The target was adenylate cyclase CyaB from Alphaproteobacteria.

Target sequence: MAAAISTTTALQAKGMLCDPGSHFDGRYEVERKYRVHSLEPFRSKILSMGAVPFTLGNVETDIFLDQPDGRLALNDQQQVVRLMQPSGRVLWICKGPGSDRCVAMDLDGSEKTLEMLSALGFVGTGRLVKQRDIYFAGDFHITLDRLEGLGCFVEIAVMSDAADSLSYWATRIGEFANGLGLDAAQAEERSYRAMMTGKDGAGDLPQT

Starting nanobody, numbered sequentially rather than by an antibody scheme: EVQLVESGGGLVQAGGSLRLSCVASGIITDDSRMAWYRQPPGNERDWVATIFLSNTYYADSVKGRFTVSRDNAKNTLYLQMNSLEPEDTATYYCWDYDENIWGQGTLVTVSS

The two are predicted to dock like this:
């Protein structure tokens, strides 16, 4: 079987390397986000290291929902209905409680799910749109993100079913990022959601 | 780090009105989701009102009497409280949903 390597459209070719399995294939996620000026140097570097494209050129629209009293946020939880184009995938993603819990499932569509959530008293709490490319490099999930108004970011994550491995993977992610030329000064602790609400001339948030 | 500072609390007679303010150190936009909570003496913190974009939401106990609003140019969230009742006695807090940050609170005492 032909392997699709280093190109977006080649991933639809007849290769086992293009298996479009779930990028949320564990119950725990360790993730670090880095602000960058441009994505192309990092794309070139991970490809030269043999990273395998998973999804390229998707625009992700995240619809965040909580109850009016913010009950999920107060419990350190989050839920998102994510629409992806052009792939057509729809995900329901639930994070928390705790910083590492992340469970998702594919949906047949978003409309009925949003209606059901509304009937249960959930309301929209935000919307986020980003262009996202996802690569795999061994255990690492590498995302290259572009957000209008916020700029470019690289995220490095590992999914695991072993809660006691998370500290190990946090260290490994830091080492991997350093190998890409990403350092602590570029680390971004805020979620994209938080950056969007405080972005315009706010005093800088404390750095890590 | 965003910081929130409430003011405008005090002693008021039943049936009276107060306006609380919450000044944020960061910039507030229409995309900011902000809320008021209150903690009656000896009780847990209760949700009061939320504002996000052009939408406002209220707990049933205050609906029709309280109005949440904001002035983005002043980075300030407001709570207008009318027809106050002794049961409204509490320390009132503002809350930034996205940062999960609370102010230090302002005490409102409603006397009968």
């Amino acid at each position: 079987m032909a392997a699709a390597i280093s190109t977006t459209t080649a991933l639809q070719a007849k290769g086992m390397l293009c298996d479009p399995g779930s990028h949320f294939d564990g119950r725990y996620e360790v993730e670090r986000k880095y602000r960058v000026h441009s994505l192309e140097p990092f794309r070139s570097k991970i490809l030269s290291m043999g990273a395998v494209p998973f999804t390229l050129g998707n625009v992700e629209t995240d619809i965040f929902l909580d109850q009016p009293d913010g009950r999920l946020a107060l419990n350190d939880q989050q839920q998102v209905v994510r629409l992806m184009q052009p792939s057509g995938r729809v995900l329901w993603i639930c994070k928390g409680p705790g910083s590492d819990r992340c469970v998702a499932m594919d949906l047949d569509g978003s409309e009925k799910t949003l209606e059901m959530l509304s009937a249960l008293g959930f309301v929209g709490t935000g919307r986020l749109v980003k262009q996202r490319d996802i690569y795999f490099a061994g255990d690492f999930h590498i995302t290259l993100d572009r957000l209008e108004g916020l700029g470019c970011f690289v995220e490095i994550a590992v999914m695991s079913d072993a809660a006691d491995s998370l500290s190990y993977w946090a260290t490994r992610i830091g080492e991997f990022a350093n190998g890409l030329g990403l350092d602590a000064a570029q680390a971004e602790e805020r979620s994209y959601r938080a950056m969007m609400t405080g972005k315009d001339g706010a005093g800088d948030l404390p750095q890590t | 780090e965003v910081q929130l500072v409430e003011s405008g609390g005090g002693l008021v007679q039943a049936g009276g009105s107060l306006r609380l303010s919450c000044v944020a150190s960061g910039i507030i936009t229409d995309d900011s989701r902000m809320a008021w909570y209150r903690q009656p003496p000896g009780n847990e913190r209760d949700w009061v009102a939320t504002i996000f974009l052009s939408n406002t939401y209220y707990a049933d106990s205050v609906k029709g009497r309280f109005t949440v609003s904001r002035d983005n140019a002043k980075n300030t969230l407001y709570l207008q409280m009318n027809s106050l009742e002794p049961e409204d006695t509490a320390t009132y807090y503002c809350w930034d949903y996205d940062e999960n940050i609370w102010g230090q609170g302002t005490l409102v005492t409603v006397s009968s």

Every structure and effect reported here was computed rather than measured.

## Variant 1

With p.Ser32Asn + p.Tyr97Lys, predicted binding was far weaker than in the starting design. In CDR1, Ser32 had made no steady contact, whereas Tyr97 in CDR3 had hydrogen-bonded to target Asp66 and packed against Gly70, Ala73 and Thr125. The variant could not be placed reliably, and neither edit could be singled out.

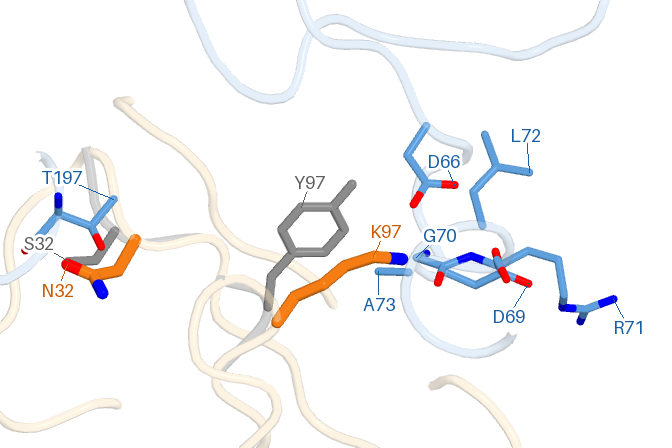
p.Ser32Asn + p.Tyr97Lys overlaid on the earlier pose near target Asp66, Gly70 and Ala73, with old side chains gray, new ones orange and target residues blue. These views use one predicted model apiece and draw its polar contacts as dashes; the text goes by what most predictions agree on, which may be fewer bonds.

## Variant 2

The CDR1 edit p.Asp31Ser was a large predicted loss for binding and left no dependable pose. Asp31 had had no steady contact with the target, so the contacts did not explain this.

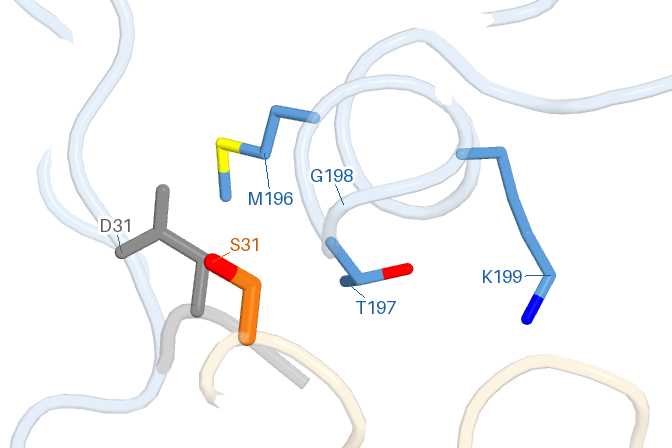
p.Asp31Ser near target Met196 through Lys199.

## Variant 3

Compared with p.Arg33Asn, the starting design was by far the better predicted binder. Arg33, in CDR1, had hydrogen-bonded to the backbone of target Gln67 and Pro68 and rested on Thr125. The variant's placement was uncertain, perhaps because asparagine was too small and polar to cover this surface.

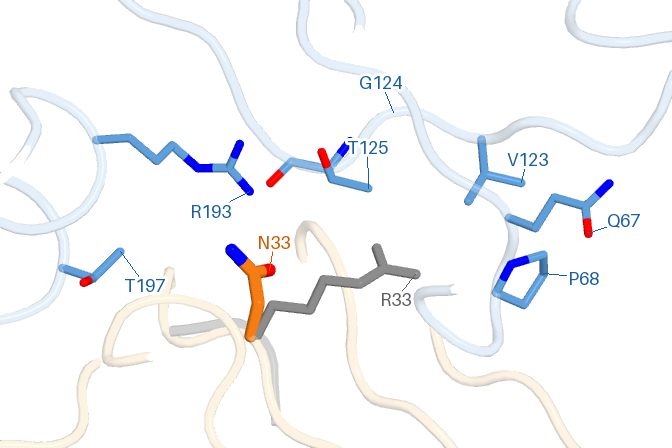
p.Arg33Asn overlaid on the earlier pose near target Gln67, Pro68 and Thr125.

## Variant 4

Introducing p.Phe52Tyr + p.Asp98Pro sharply lowered predicted affinity, and no credible pose emerged. Phe52 in CDR2 had packed on target Thr125, while Asp98 in CDR3 had formed a salt bridge with target Arg193. Proline removed that charge and constrained the loop, but the added hydroxyl at position 52 could also have contributed.

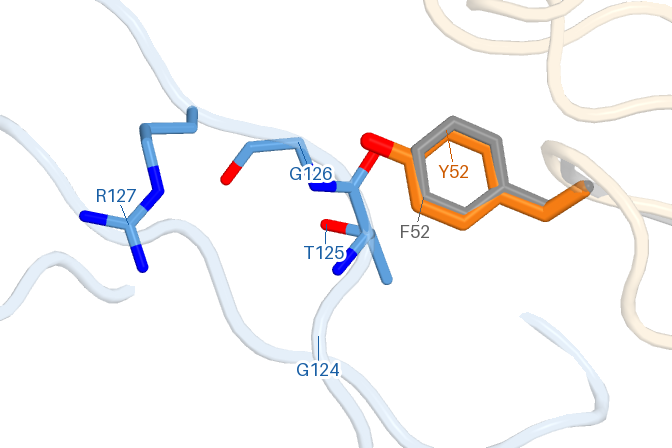
p.Phe52Tyr overlaid on the earlier pose near target Gly124 through Arg127.

## Variant 5

The p.Tyr97Arg variant was predicted to bind much more loosely than the starting design, with no well-defined pose. Although arginine could in principle pair with target Asp66, it apparently could not replace the tyrosine's hydrogen bond and ring packing in this background.

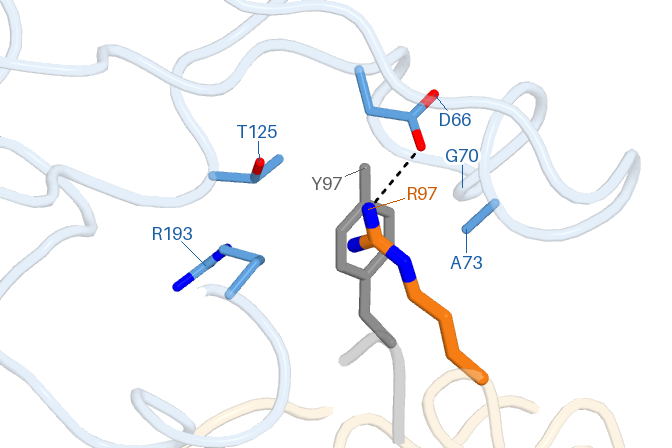
p.Tyr97Arg near target Asp66, Ala73, Thr125 and Arg193.

## Variant 6

The effect of p.Arg33His + p.Tyr97Leu was strongly unfavorable for predicted binding. Histidine lacked the reach of Arg33 toward the target backbone at Gln67 and Pro68, and leucine lacked the hydroxyl that had bonded to target Asp66. The complex was not reliably modelled, and either edit could have been responsible.

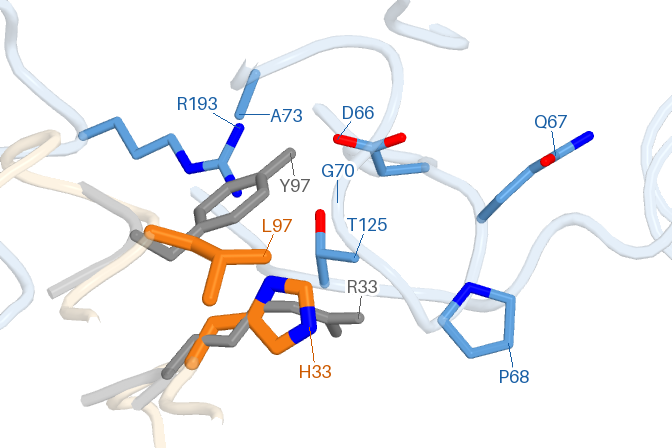
p.Arg33His + p.Tyr97Leu near target Asp66, Gln67, Pro68 and Thr125.

## Variant 7

With p.Arg33Phe, predicted binding was far stronger than in the starting design. Phenylalanine gave up the arginine's backbone hydrogen bonds, kept the contact with target Thr125 and packed against Pro68 and Val123. This largely nonpolar patch, between a loop and a strand, evidently suited a hydrophobic ring better than a charged group. The variant became the best design so far.

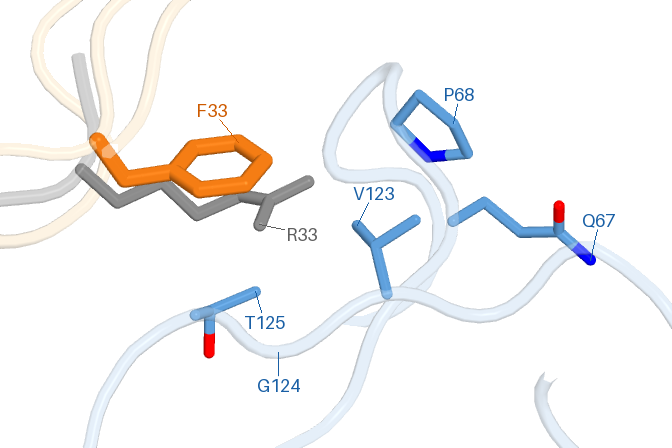
p.Arg33Phe near target Pro68, Val123 and Thr125.

## Variant 8

The pair p.Phe52Gln + p.Trp95Phe was a large predicted loss, leaving the binder without a trustworthy pose. Phe52 had lain along the target strand from Gly124 to Gly126, and Trp95 in CDR3 had covered target Gly70 and Leu74. Both edits reduced aromatic surface and plausibly loosened packing, though their effects were not separated.

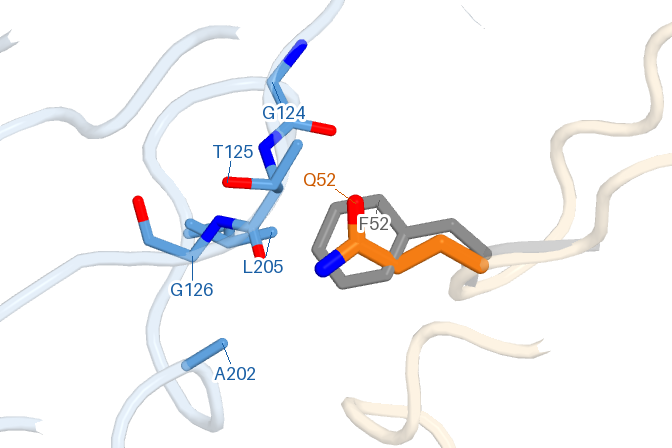
p.Phe52Gln overlaid on the earlier pose near target Gly124 through Gly126.

## Variant 9

Between p.Ile27Ala and the best design so far, neither was clearly the better predicted binder. Ile27 in CDR1 had only grazed target Gly198, and alanine made no lasting contact, suggesting that this side chain contributed little. The edit was not retained.

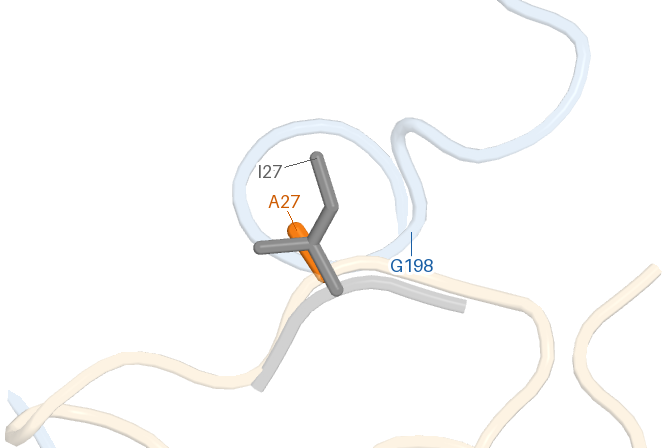
p.Ile27Ala near target Gly198.

## Variant 10

Introducing p.Tyr97Lys + p.Glu99Thr raised predicted affinity. Lys97 lost the tyrosine's hydrogen bond to target Asp66 but still packed on Asp66, Ala73 and Thr125, and now hydrogen-bonded to Thr125. In CDR3, Glu99 had merely brushed target Thr197, whereas Thr99 packed on Ala194 in the same helix. The pose shifted, and binder Asp31 gained a salt bridge and a backbone hydrogen bond with target Arg193.

Lys97 had fared badly in variant 1, so its effect may have depended on its neighbors, for example Phe33 in place of a positively charged arginine. Neither edit was isolated, and both were carried forward.

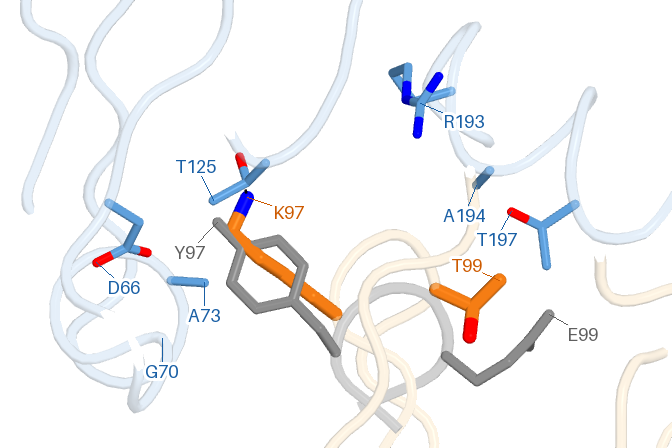
p.Tyr97Lys + p.Glu99Thr near target Asp66, Thr125, Arg193 and Ala194.

## Variant 11

The p.Gly26Arg + p.Tyr57His variant was predicted to bind more loosely than the best design so far. In CDR1, Arg26 turned a marginal contact with target Thr197 into a backbone hydrogen bond and packing on Thr197 and Gly198. In CDR2, however, His57 kept the tyrosine's contact with target Pro68 but not with Val123, and binder Thr99 left target Ala194. The lost packing may have outweighed the new contacts.

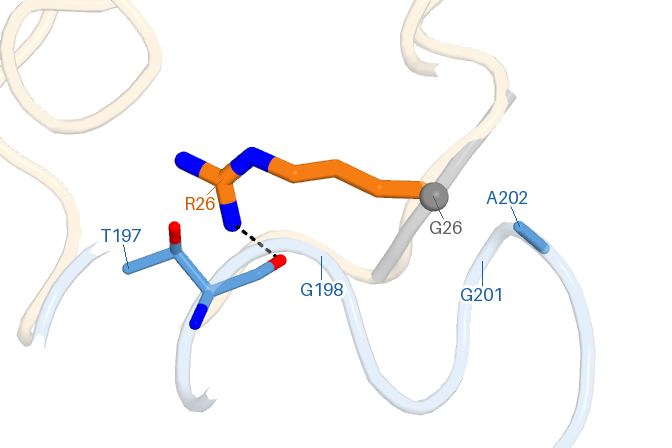
p.Gly26Arg near target Thr197 and Gly198.

## Variant 12

The effect of p.Ile27Ala + p.Asp96His was favorable for predicted binding. Position 27 remained peripheral. In CDR3, Asp96 had hardly reached target Thr197, whereas His96 packed on it and hydrogen-bonded to its backbone. Binder Val2 gained a backbone-to-backbone hydrogen bond with target Gly198, and binder Lys97 formed a salt bridge with target Asp66. His96 was the likelier contributor, since p.Ile27Ala alone had been neutral, though in an earlier background. Both edits were kept.

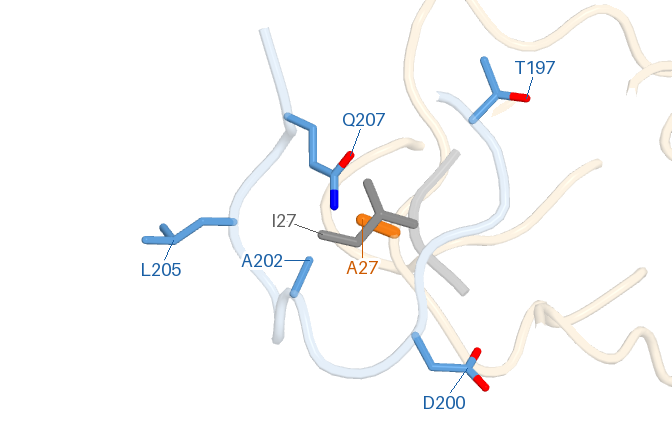
p.Ile27Ala near target Thr197 and Asp200.

## Variant 13

With p.Asp98Glu, predicted binding was weaker than in the best design so far. Glutamate preserved the salt bridge with target Arg193 and packed on Thr197, but lost the aspartate's hydrogen bond to Thr197. The bond between binder Val2 and target Gly198 also disappeared. The longer side chain probably disturbed a close fit against this helix.

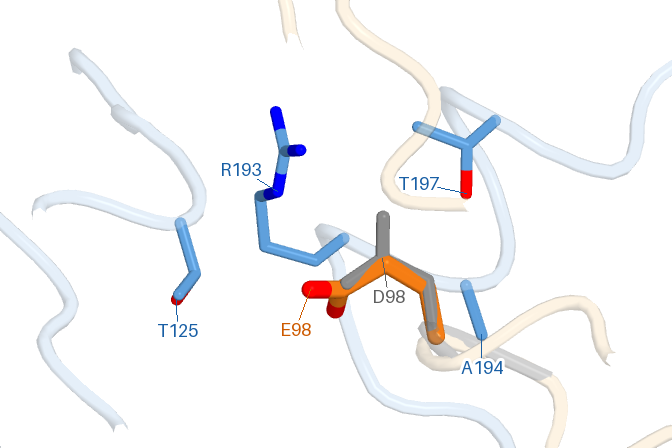
p.Asp98Glu near target Arg193 and Thr197.

## Variant 14

The p.Asp98Asn edit was a large predicted loss. Asparagine, similar in size but uncharged, lost the salt bridge to target Arg193 and the hydrogen bond to Thr197, and only skimmed the helix. Binder Val2 left target Gly198, and binder Asp31 lost its backbone hydrogen bond to Arg193. Together with variant 13, this suggested that both charge and length mattered, charge more so.

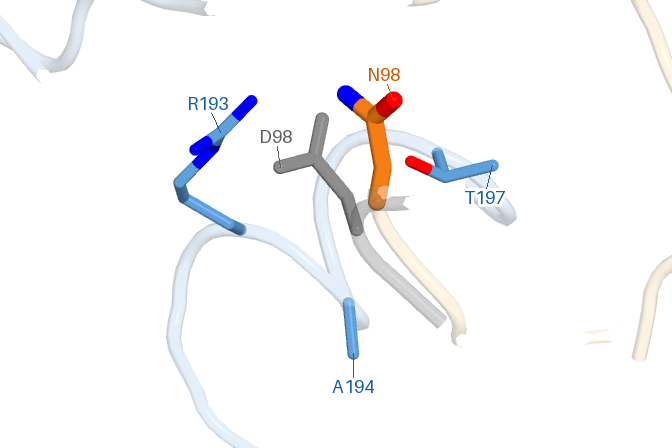
p.Asp98Asn near target Arg193, Ala194 and Thr197.

## Variant 15

Against p.Asp31Tyr + p.Phe52Trp, the best design so far was by far the better predicted binder. Tyrosine removed the charge through which Asp31 had paired with target Arg193, and tryptophan added bulk where Phe52 had lain along target Gly124 to Gly126. Either change could have accounted for the absence of a reliable pose.

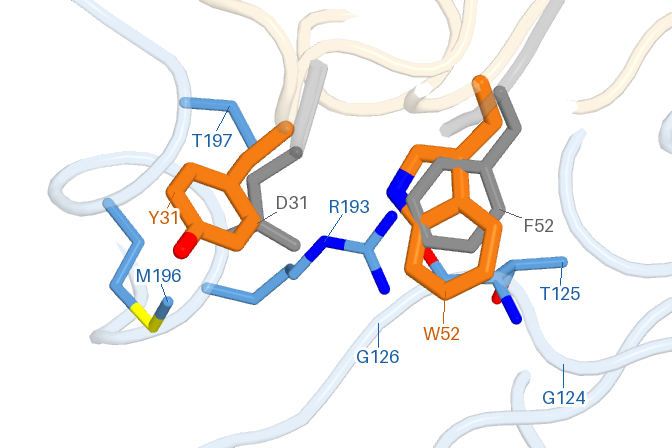
p.Asp31Tyr + p.Phe52Trp near target Arg193 and Gly124 through Gly126.

## Final design and target preferences

Variant 12 was the best overall, carrying p.Ile27Ala + p.Arg33Phe + p.Asp96His + p.Tyr97Lys + p.Glu99Thr. It had a confidently modelled interface and was predicted to bind far better than the starting design.

Final sequence: EVQLVESGGGLVQAGGSLRLSCVASGAITDDSFMAWYRQPPGNERDWVATIFLSNTYYADSVKGRFTVSRDNAKNTLYLQMNSLEPEDTATYYCWHKDTNIWGQGTLVTVSS

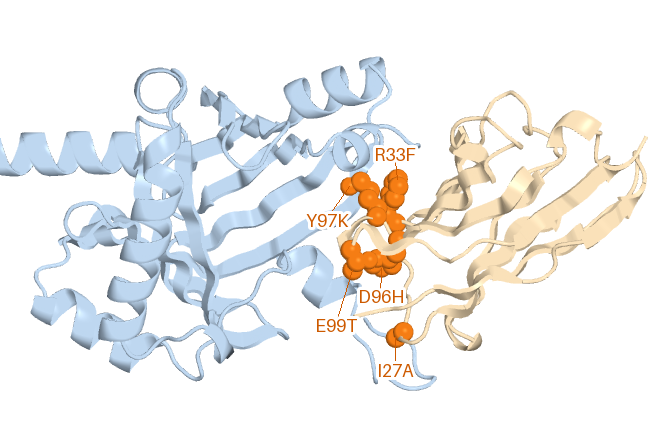
The final complex, with the target pale blue, the binder pale orange and side chains that differ from the start as orange spheres.

The predictions favored aromatic cover of the target surface around Pro68 and Val123 to Gly126, supplied by binder Phe33, Phe52 and Tyr57. Binder Trp95 covered target Gly70, Ala73 and Leu74, while binder Tyr37, Trp47 and Thr50 held the target loop at Pro68 and Asp69.

Elsewhere they favored matched charges and hydrogen bonds: binder Asp31 and Asp98 against target Arg193, and binder His96 against target Thr197. Binder Lys97 paired with target Asp66, but was favored only alongside Phe33 and Thr99.

The predictions argued against a small polar residue at binder position 33, a longer or uncharged residue at 98, and replacing Asp31. Replacements of binder Phe52, Tyr57 and Trp95 also fared poorly, although each was tested only together with another edit.